The target is a putative gamma-glutamylcyclotransferase, and the binder is a nanobody; residues are numbered in sequence along each chain.

Target sequence: MENKNKLFIYGTLIDPEIQELVWGRKIKGTADILKGYKKSKIKIDGAIYPLIVLSKNGKVEGLVIKVTDDELKKIDKYETDSYKRIEVDLESRKSAWVYVKNY

Starting binder sequence: QVQLVESGGGLVQAGGSLRLACIASGRTSNLLVVAWFRQAPGKEREFVAAIAWLVDKTYYGESVKGRFTISRDNAKNTVYLQMNRLKPEDTAVYFCAAASKLPLPITDPSAYQFWGQGTQVTVSS

This is the structural model for those sequences.
Amino acid sequence: MENKNKLFIYGTLIDPEIQELVWGRKIKGTADILKGYKKSKIKIDGAIYPLIVLSKNGKVEGLVIKVTDDELKKIDKYETDSYKRIEVDLESRKSAWVYVKNY
Amino acid sequence: QVQLVESGGGLVQAGGSLRLACIASGRTSNLLVVAWFRQAPGKEREFVAAIAWLVDKTYYGESVKGRFTISRDNAKNTVYLQMNRLKPEDTAVYFCAAASKLPLPITDPSAYQFWGQGTQVTVSS
């Protein structure tokens, strides 16, 4: 119905071309920071992709976008079982979803 | 692990039509895009068309716009390339390719992780 889900993005989903392929539209996000994490890398099917891991003094720069429930389901498919989403508090005091490694 | 199998190639006269199919199997739920590339003898692989796996978006190379149509049937995990008004210049081996994530543009063959073995299309005058 409406774009009620906030999602913090820090990797391939920042690319507008990827956004179009995953959920069919380009979204201009708002810059934000996630503290307590740092960027790292994961290998999926022979390619290397960014992820975030807990880091006591770390921070991750990214964007907050608003997406519909249906779009979030499509993003879940794109992230596969390799990632899960959790809810976090950002430096701006916004609450948002973020994808992290699925252990 | 995605396997791609092309079919539908063959010999056709100029002005004719041909429909290629690419059947995807294995871990297809995380695909992002499926594309067709073609390679004529002595030439580099050329982007033909692509279709997004999750949304209804299609993309075409300039040389085929208006003549070729890419589509898919989700129930069969199959992507089709309808080729109309074929020209001798369309003669090539046609490859199906798929990517689960894109480190490079969709027109770059190096962006794709999974490839079929190709199917020959020959257009005679």
């Amino acid at each position: 119905m409406e774009n009620k889900n906030k999602l913090f993005i820090y990797g391939t989903l920042i690319d507008p071309e990827i956004q179009e392929l995953v959920w069919g539209r380009k979204i201009k996000g708002t810059a934000d920071i996630l503290k307590g994490y740092k960027k790292s890398k994961i290998k999926i099917d022979g390619a290397i992709y960014p992820l975030i891991v807990l880091s006591k003094n770390g921070k991750v720069e990214g964007l907050v976008i608003k997406v519909t429930d249906d779009e979030l389901k499509k993003i879940d498919k794109y992230e596969t079982d390799s990632y899960k989403r959790i809810e976090v508090d950002l430096e701006s005091r916004k609450s948002a979803w973020v994808y992290v490694k699925n252990y | 692990q995605v396997q791609l199998v092309e079919s539908g190639g063959g010999l056709v006269q100029a002005g004719g039509s041909l429909r290629l199919a690419c059947i995807a199997s294995g871990r297809t739920s995380n695909l992002l895009v499926v594309a067709w590339f073609r390679q004529a003898p002595g030439k580099e692989r050329e982007f033909v068309a692509a279709i997004a796996w999750l949304v209804d978006k299609t993309y075409y190379g300039e040389s085929v716009k208006g003549r070729f149509t890419i589509s898919r049937d989700n129930a069969k995990n199959t992507v089709y390339l309808q080729m109309n008004r074929l020209k001798p210049e369309d003669t090539a081996v046609y490859f199906c390719a798929a990517a689960s994530k894109l480190p490079l543009p969709i027109t770059d063959p190096s962006a794709y992780q999974f490839w079929g073995q190709g199917t020959q299309v020959t257009v005679s005058s």

Every structure and binding effect described here is computed from structure-based predictions; none is measured.

## Trial 1: V55T/K101Q/D108S

Problem: In the starting design, Val55 in the binder's CDR2 loop sits against Leu21, Trp23, Gly24 and Lys74 of the target. Lys101, in CDR3, lies against Tyr49 and Tyr78, while Asp108, also in CDR3, has no lasting contact. What happens when V55T/K101Q/D108S makes all three side chains polar and uncharged?

Solution: The variant is predicted to bind worse, so the starting design remains the running best. The model doesn't place the new side chains reliably enough to read their contacts. One possible reason is that glutamine gives up the positive charge of Lys101, but the three changes can't be separated.

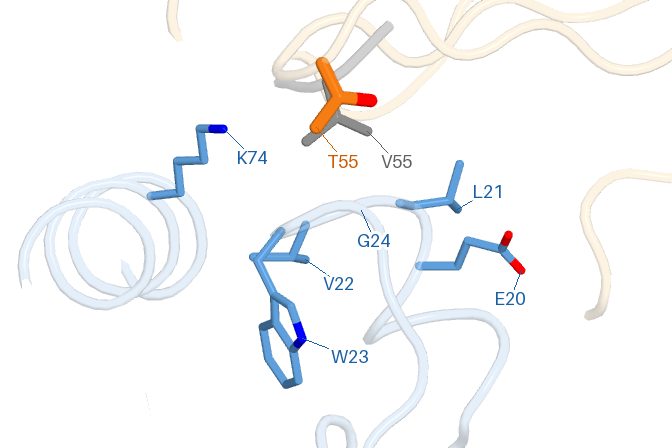
V55T near target residues Leu21, Trp23, Gly24 and Lys74, with the old side chain gray, the new one orange and the target's residues blue. Only one of the repeated predictions is pictured each time, with dashes for its possible hydrogen bonds; the discussion ignores those that don't recur across predictions.

## Trial 2: L32E/K57D/L102E

Problem: Leu32 in CDR1 rests on the target's Leu21, Val22 and Tyr78. Lys57 in CDR2 sits against Gly24, and Leu102 in CDR3 covers Ile18. L32E/K57D/L102E puts an acid at each position. Can this surface accept three negative charges?

Solution: Predicted affinity is lower, and the running best is unchanged. The new contacts can't be read with confidence. A likely reason is that charged glutamates are poor partners for greasy residues such as Leu21, Val22 and Ile18.

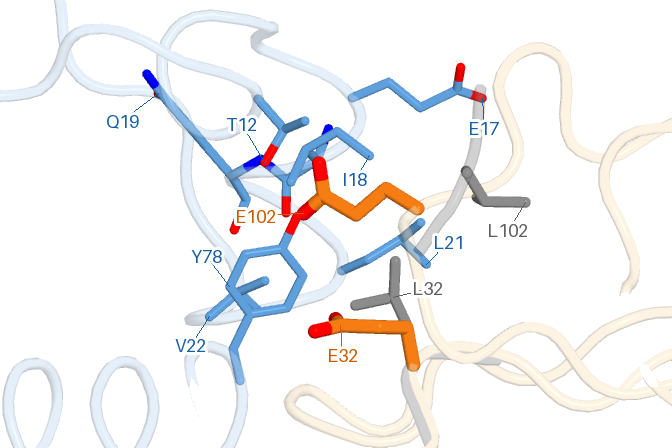
L32E and L102E, laid onto the earlier design's pose, near target residues Ile18, Leu21, Val22 and Tyr78.

## Trial 3: V55T/P105V

Problem: V55T returns, this time with P105V. Val55 still has its place among the target's Leu21, Trp23, Gly24 and Lys74, whereas Pro105 in CDR3 makes only slight contact with Glu17. How does the pair fare without the other changes of Trial 1?

Solution: It is predicted to bind worse than the running best, which stays the starting design. Neither new side chain has a dependable position in the model. Threonine is close to valine in size but carries a hydroxyl group, which may be less at home beside Leu21 and Trp23. The effect of P105V remains unknown.

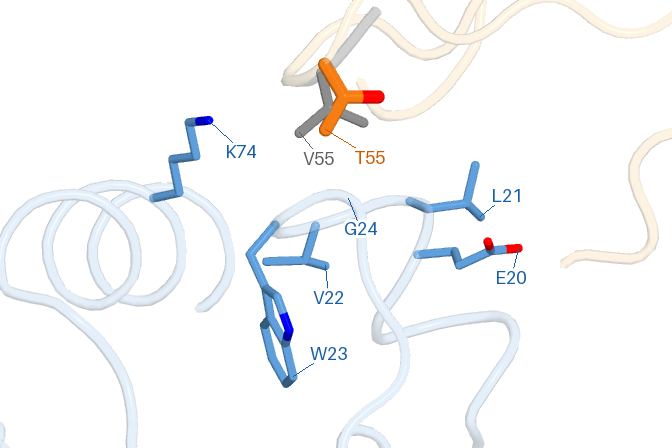
V55T near target residues Leu21, Val22, Trp23 and Lys74.

## Trial 4: L54F/K101N

Problem: Leu54 in CDR2 makes light contact with the target's Leu21, Val22, Lys74 and Lys77. Lys101 lies against Tyr49 and Tyr78. L54F enlarges the first side chain into an aromatic ring, and K101N shortens the second and removes its charge. Does the exchange pay?

Solution: The prediction is again for worse binding, and the starting design is kept. The modelled contacts are too uncertain to interpret. The loss of lysine's length and charge at 101 may contribute, though L54F could equally be responsible.

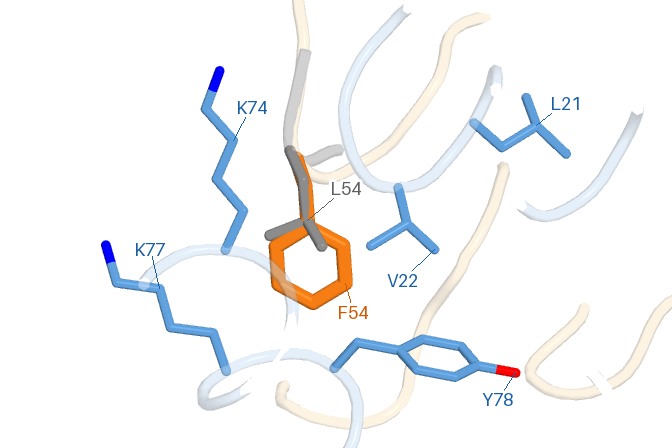
L54F near target residues Leu21, Val22, Lys74 and Lys77.

## Trial 5: N30G/K101R

Problem: Asn30 in CDR1 sits against the target's Thr80, and Lys101 in CDR3 against Tyr49 and Tyr78. N30G strips away one side chain entirely, while K101R swaps one positively charged side chain for another. What does the combination do?

Solution: The variant is predicted to bind better and becomes the running best, so Gly30 and Arg101 are carried forward. Gly30 now makes only slight contact with Lys77 and Thr80, and Arg101 settles against Ala47 and Tyr49. Arginine keeps the positive charge and adds a larger polar group, which may suit this spot. The share owed to N30G is not known.

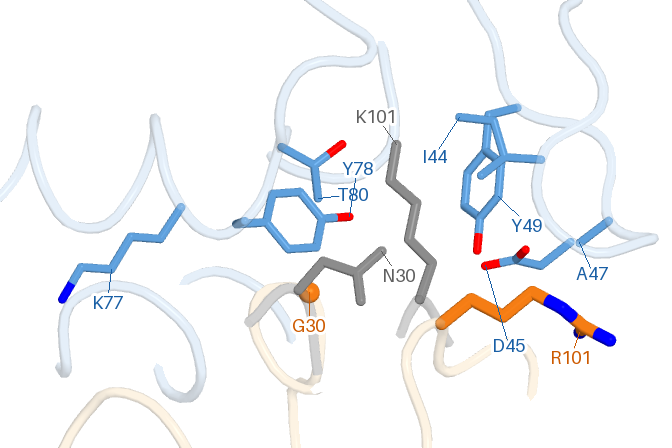
N30G and K101R near target residues Ala47, Tyr49, Lys77 and Thr80.

## Trial 6: A52I/V55I/L102F

Problem: In the running best, Ala52 in CDR2 lightly touches the target's Leu21, and Val55 sits against Leu21, Trp23, Gly24 and Lys74. Leu102 in CDR3 has light contact with Ile18 and Leu21. A52I/V55I/L102F makes all three side chains larger while keeping them hydrophobic. Is there room for more bulk?

Solution: Predicted affinity is far lower, and the variant is set aside. Its side chains have no trustworthy placement. The added bulk may simply not fit against the helix that carries Ile18 and Leu21, but which change matters most is unclear.

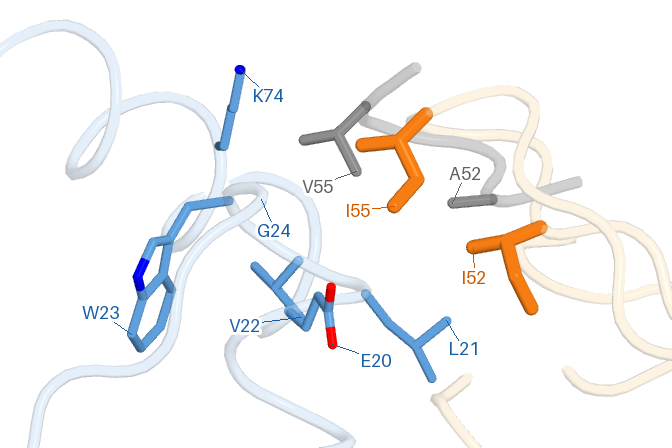
A52I and V55I near target residues Leu21, Trp23, Gly24 and Lys74.

## Trial 7: R101Y/L102F

Problem: Arg101 lies against the target's Ala47 and Tyr49, and its neighbor Leu102 lightly touches Ile18 and Leu21. R101Y/L102F places two aromatic rings side by side in CDR3. Can aromatic surface stand in for a charged residue and a leucine?

Solution: The variant is predicted to bind far worse, leaving the running best in place. The model gives no reliable view of either ring's contacts. Tyrosine lacks arginine's positive charge, which may count here, although L102F changes at the same time.

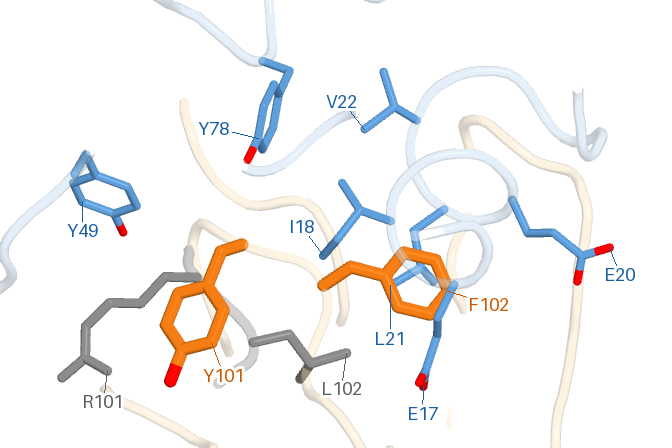
R101Y and L102F, laid onto the earlier design's pose, near target residues Ile18, Leu21, Tyr49 and Tyr78.

## Trial 8: K57N/R101I

Problem: Lys57 in CDR2 sits against the target's Gly24, and Arg101 in CDR3 against Ala47 and Tyr49. K57N leaves a shorter polar side chain, and R101I a hydrophobic one. How much do these two positive charges matter?

Solution: Binding is predicted to be far worse, so both original residues stay. No contacts can be assigned firmly to Asn57 or Ile101. The shared feature is the loss of positive charge, a plausible cause, but the pair doesn't show which position is more sensitive.

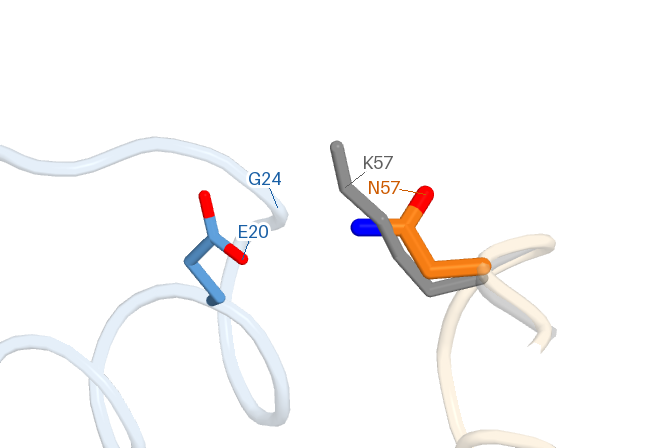
K57N, laid onto the earlier design's pose, near target residues Glu20 and Gly24.

## Trial 9: L54N/Y59P

Problem: Leu54 now sits firmly against the target's Val22 and Lys77, and Tyr59, also in CDR2, against Leu21. L54N makes the first position polar, and Y59P replaces an aromatic side chain with a compact, rigid one. Does CDR2 tolerate both?

Solution: Predicted affinity falls far below that of the running best, which is retained. The new side chains can't be located with confidence. Asparagine is a weaker match than leucine for hydrophobic Val22, which may explain part of the loss; Y59P may explain the rest.

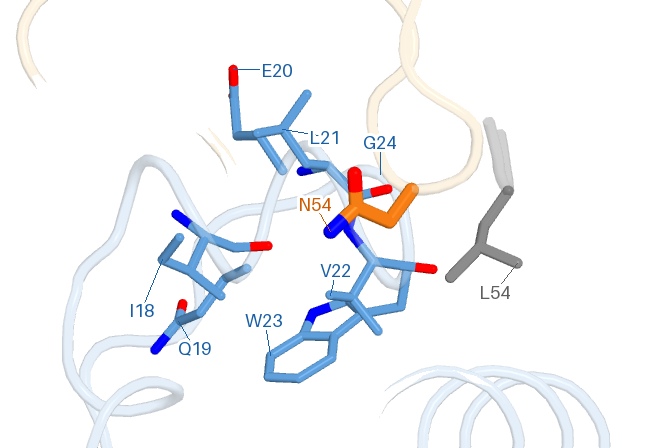
L54N, laid onto the earlier design's pose, near target residues Leu21, Val22 and Trp23.

## Trial 10: L32Y/S100I

Problem: Leu32 in CDR1 rests on the target's Ile18, Leu21 and Tyr78. Ser100 in CDR3 only brushes Tyr49 and Tyr78. L32Y brings in a larger aromatic side chain, and S100I turns a small polar residue into a hydrophobic one. What do they do together?

Solution: They are predicted to bind far worse, and the running best stands. The model leaves their contacts unresolved. Tyrosine's extra size may not suit the space leucine fills, but S100I could also be at fault.

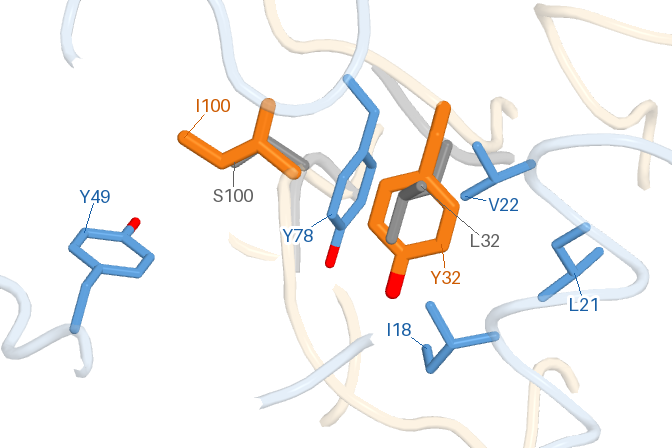
L32Y and S100I near target residues Ile18, Leu21, Tyr49 and Tyr78.

## Trial 11: L54K/Y59L

Problem: The same two CDR2 positions as in Trial 9 change again. Leu54 contacts the target's Val22 and Lys77, and Tyr59 contacts Leu21. L54K introduces a positive charge, while Y59L keeps a hydrophobic side chain but drops the aromatic ring. Is this pairing more acceptable?

Solution: The answer is another far lower predicted affinity, with no change to the running best. Where the new side chains rest is uncertain. A lysine at 54 would bring positive charge near the target's own Lys77, so repulsion is a reasonable suspicion, while the effect of Y59L stays hidden.

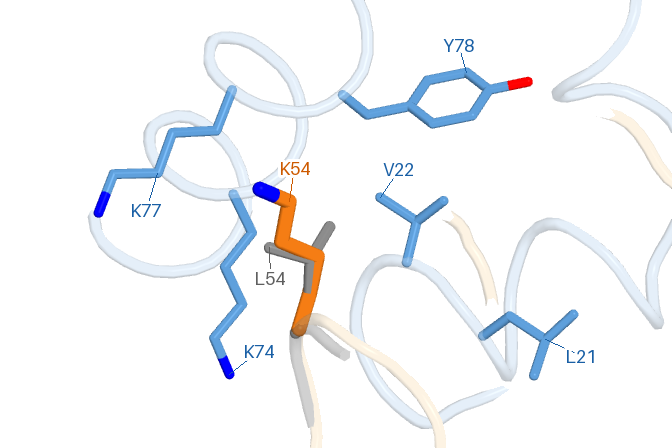
L54K near target residues Leu21, Val22, Lys74 and Lys77.

## Trial 12: V55M/R101P/P103R

Problem: Val55 holds its contacts with the target's Leu21, Trp23, Gly24 and Lys74, and Arg101 its contacts with Ala47 and Tyr49. Pro103 in CDR3 has no steady partner. V55M lengthens a hydrophobic side chain, R101P removes a charge, and P103R adds one nearby. Does moving the charge work?

Solution: The variant is predicted to bind worse, and none of its changes is carried forward. Its contacts are not modelled clearly. Proline offers neither the reach nor the charge of Arg101, a likely handicap, but the trial can't judge P103R on its own.

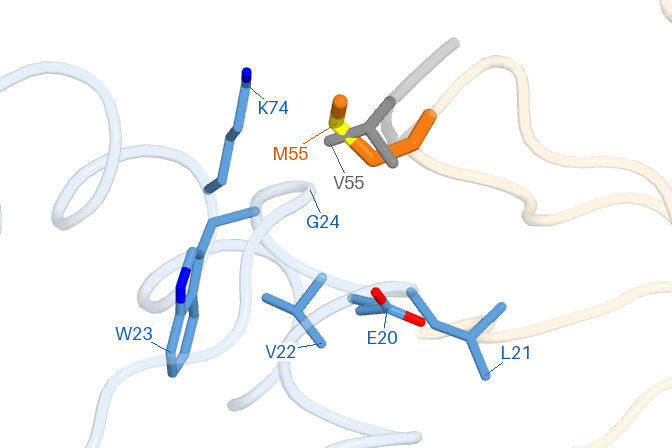
V55M near target residues Leu21, Trp23, Gly24 and Lys74.

## Trial 13: S100R/P103R/Q113A

Problem: All three positions lie in CDR3. Ser100 barely meets the target's Tyr49 and Tyr78, and neither Pro103 nor Gln113 has a steady contact. S100R/P103R/Q113A adds two positive charges and trims one polar side chain. What can the target offer them?

Solution: Binding is predicted to be far better, and this variant becomes the running best with all three changes. Arg100 forms a salt bridge with Asp45. Arg103 hydrogen-bonds to the backbone of Ile48 and lies against Tyr49, while Ala113 just reaches Asp45. Elsewhere, Lys57 gains a salt bridge with Glu20, though Val55 loses its contact with Leu21. The new polar and charged contacts are the likely source of the gain, but their shares can't be divided.

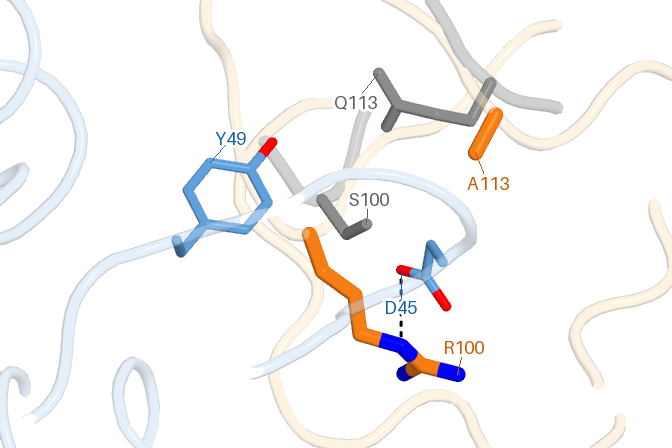
S100R and Q113A near target residues Asp45 and Tyr49.

## Trial 14: G30A/Y59E/R103V

Problem: Gly30 makes slight contact with the target's Lys77 and Thr80, Tyr59 sits against Leu21, and Arg103 contacts Tyr49 and the backbone of Ile48. G30A adds a methyl group, Y59E an acid, and R103V a short hydrophobic side chain. Which contacts survive?

Solution: The variant is predicted to bind far worse, so the running best is kept. Ala30 touches the same residues as Gly30. Glu59 loses its steady contact, and Val103 keeps Tyr49 but not the hydrogen bond. Leu54 also lets go of Val22 and Lys77, while Val55 and Leu102 gain contacts with Leu21 and Ile18. The lost contacts at 59 and 103 probably outweigh these gains.

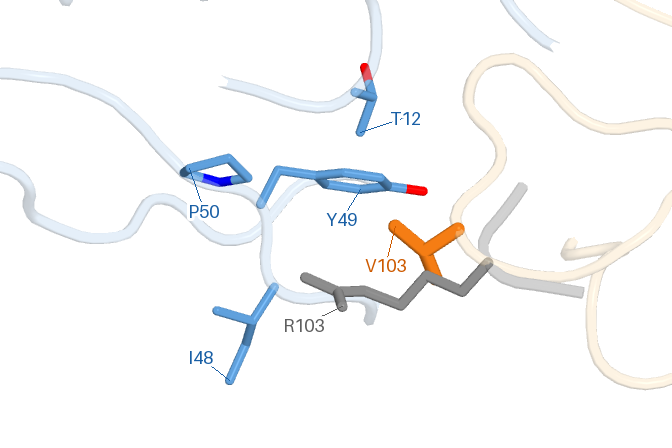
R103V near target residues Ile48 and Tyr49.

## Trial 15: K57S/R100K

Problem: Lys57 forms a salt bridge with the target's Glu20, and Arg100 another with Asp45. K57S removes a charge, while R100K retains one on a different side chain. Can either link be replaced?

Solution: Predicted affinity is far lower, and the running best holds. Ser57 hydrogen-bonds to the backbone of Glu20, and Tyr59 gains a hydrogen bond to Glu20, but Lys100 only grazes Asp45 and Tyr78. Leu32 and Leu54 also lose Val22. The loss of both salt bridges is the simplest explanation, and at 100 positive charge alone does not appear to be enough.

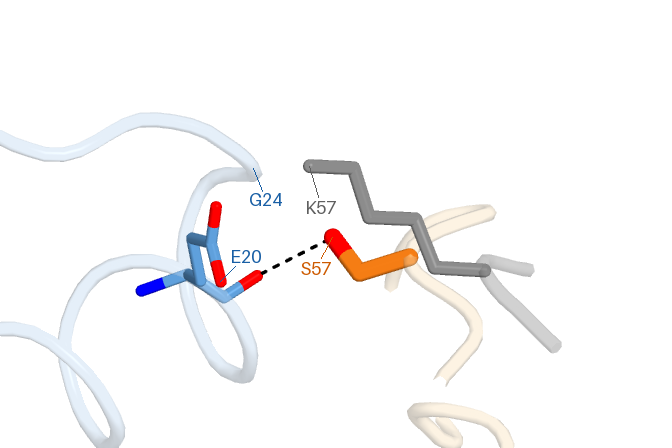
K57S near target residues Glu20 and Gly24.

## Trial 16: L54F/R101N/R103Y

Problem: Leu54 rests on the target's Val22, Lys77 and Tyr78. Arg101 lies against Ile44, Tyr49 and Tyr78, with a hydrogen bond to the backbone of Tyr78 and a salt bridge with Glu79. Arg103 contacts Tyr49 and the backbone of Ile48. How does L54F/R101N/R103Y, with two fewer charges and two more rings, compare?

Solution: It is predicted to bind far worse and is not adopted. The model can't fix the new contacts. Neither Asn101 nor Tyr103 carries arginine's positive charge, so the salt bridge with Glu79 is probably lost, though L54F may add to the damage.

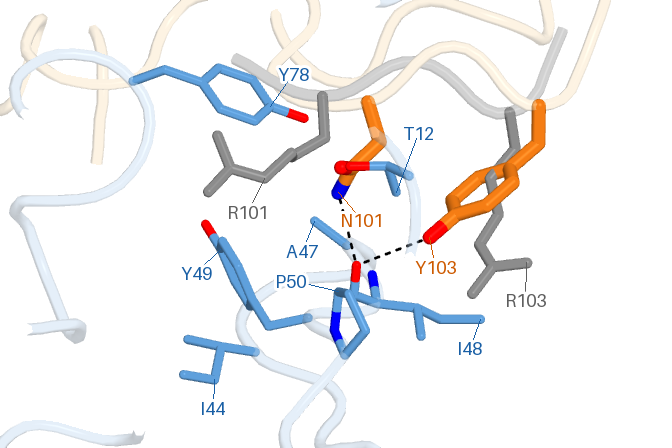
R101N and R103Y near target residues Ile44, Ile48, Tyr49 and Tyr78.

## What this target wants from a binder

The overall best is the variant from Trial 13, which joins N30G/K101R to S100R/P103R/Q113A. It is predicted to bind far better than the starting design, with moderate confidence in its modelled interface.

Final binder sequence: QVQLVESGGGLVQAGGSLRLACIASGRTSGLLVVAWFRQAPGKEREFVAAIAWLVDKTYYGESVKGRFTISRDNAKNTVYLQMNRLKPEDTAVYFCAAARRLRLPITDPSAYAFWGQGTQVTVSS

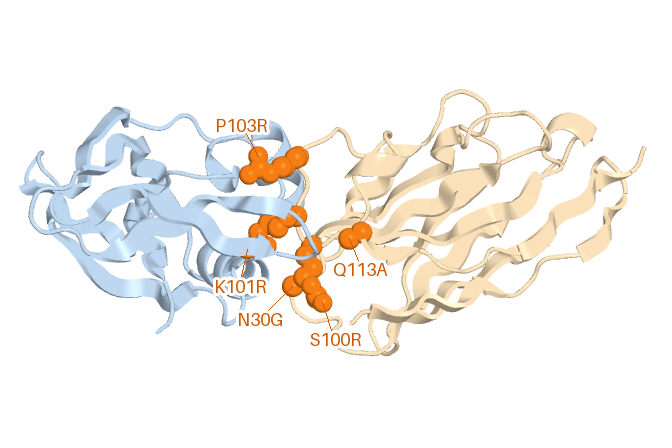
The whole final complex, with the target pale blue, the binder pale orange and the side chains that differ from the start shown as orange spheres.

The predictions favor a binder with two kinds of surface. The first is hydrophobic and faces the target's Ile18, Leu21, Val22 and Trp23. Here they favor leucine at 32 and 54, valine at 55 and tyrosine at 59. Every replacement tried at these positions belongs to a variant that ranks lower, whether it is polar, charged or simply a different size. Acids at 32, 59 and 102, and extra bulk at 52, 55 and 102, are best avoided.

The second surface is positively charged. The predictions favor lysine at 57, facing Glu20, and arginine at 100, facing Asp45. They also favor arginine at 101, near Tyr49, Tyr78 and Glu79, and at 103, near Tyr49 and the backbone of Ile48. Uncharged replacements at 57, 101 and 103 all appear in lower-ranked variants, as does an acid at 57.

All of this advice keeps some doubt, because every trial combines changes and none isolates a single position. The benefit of glycine at 30 and alanine at 113 is especially unclear, since both make only slight contact with the target.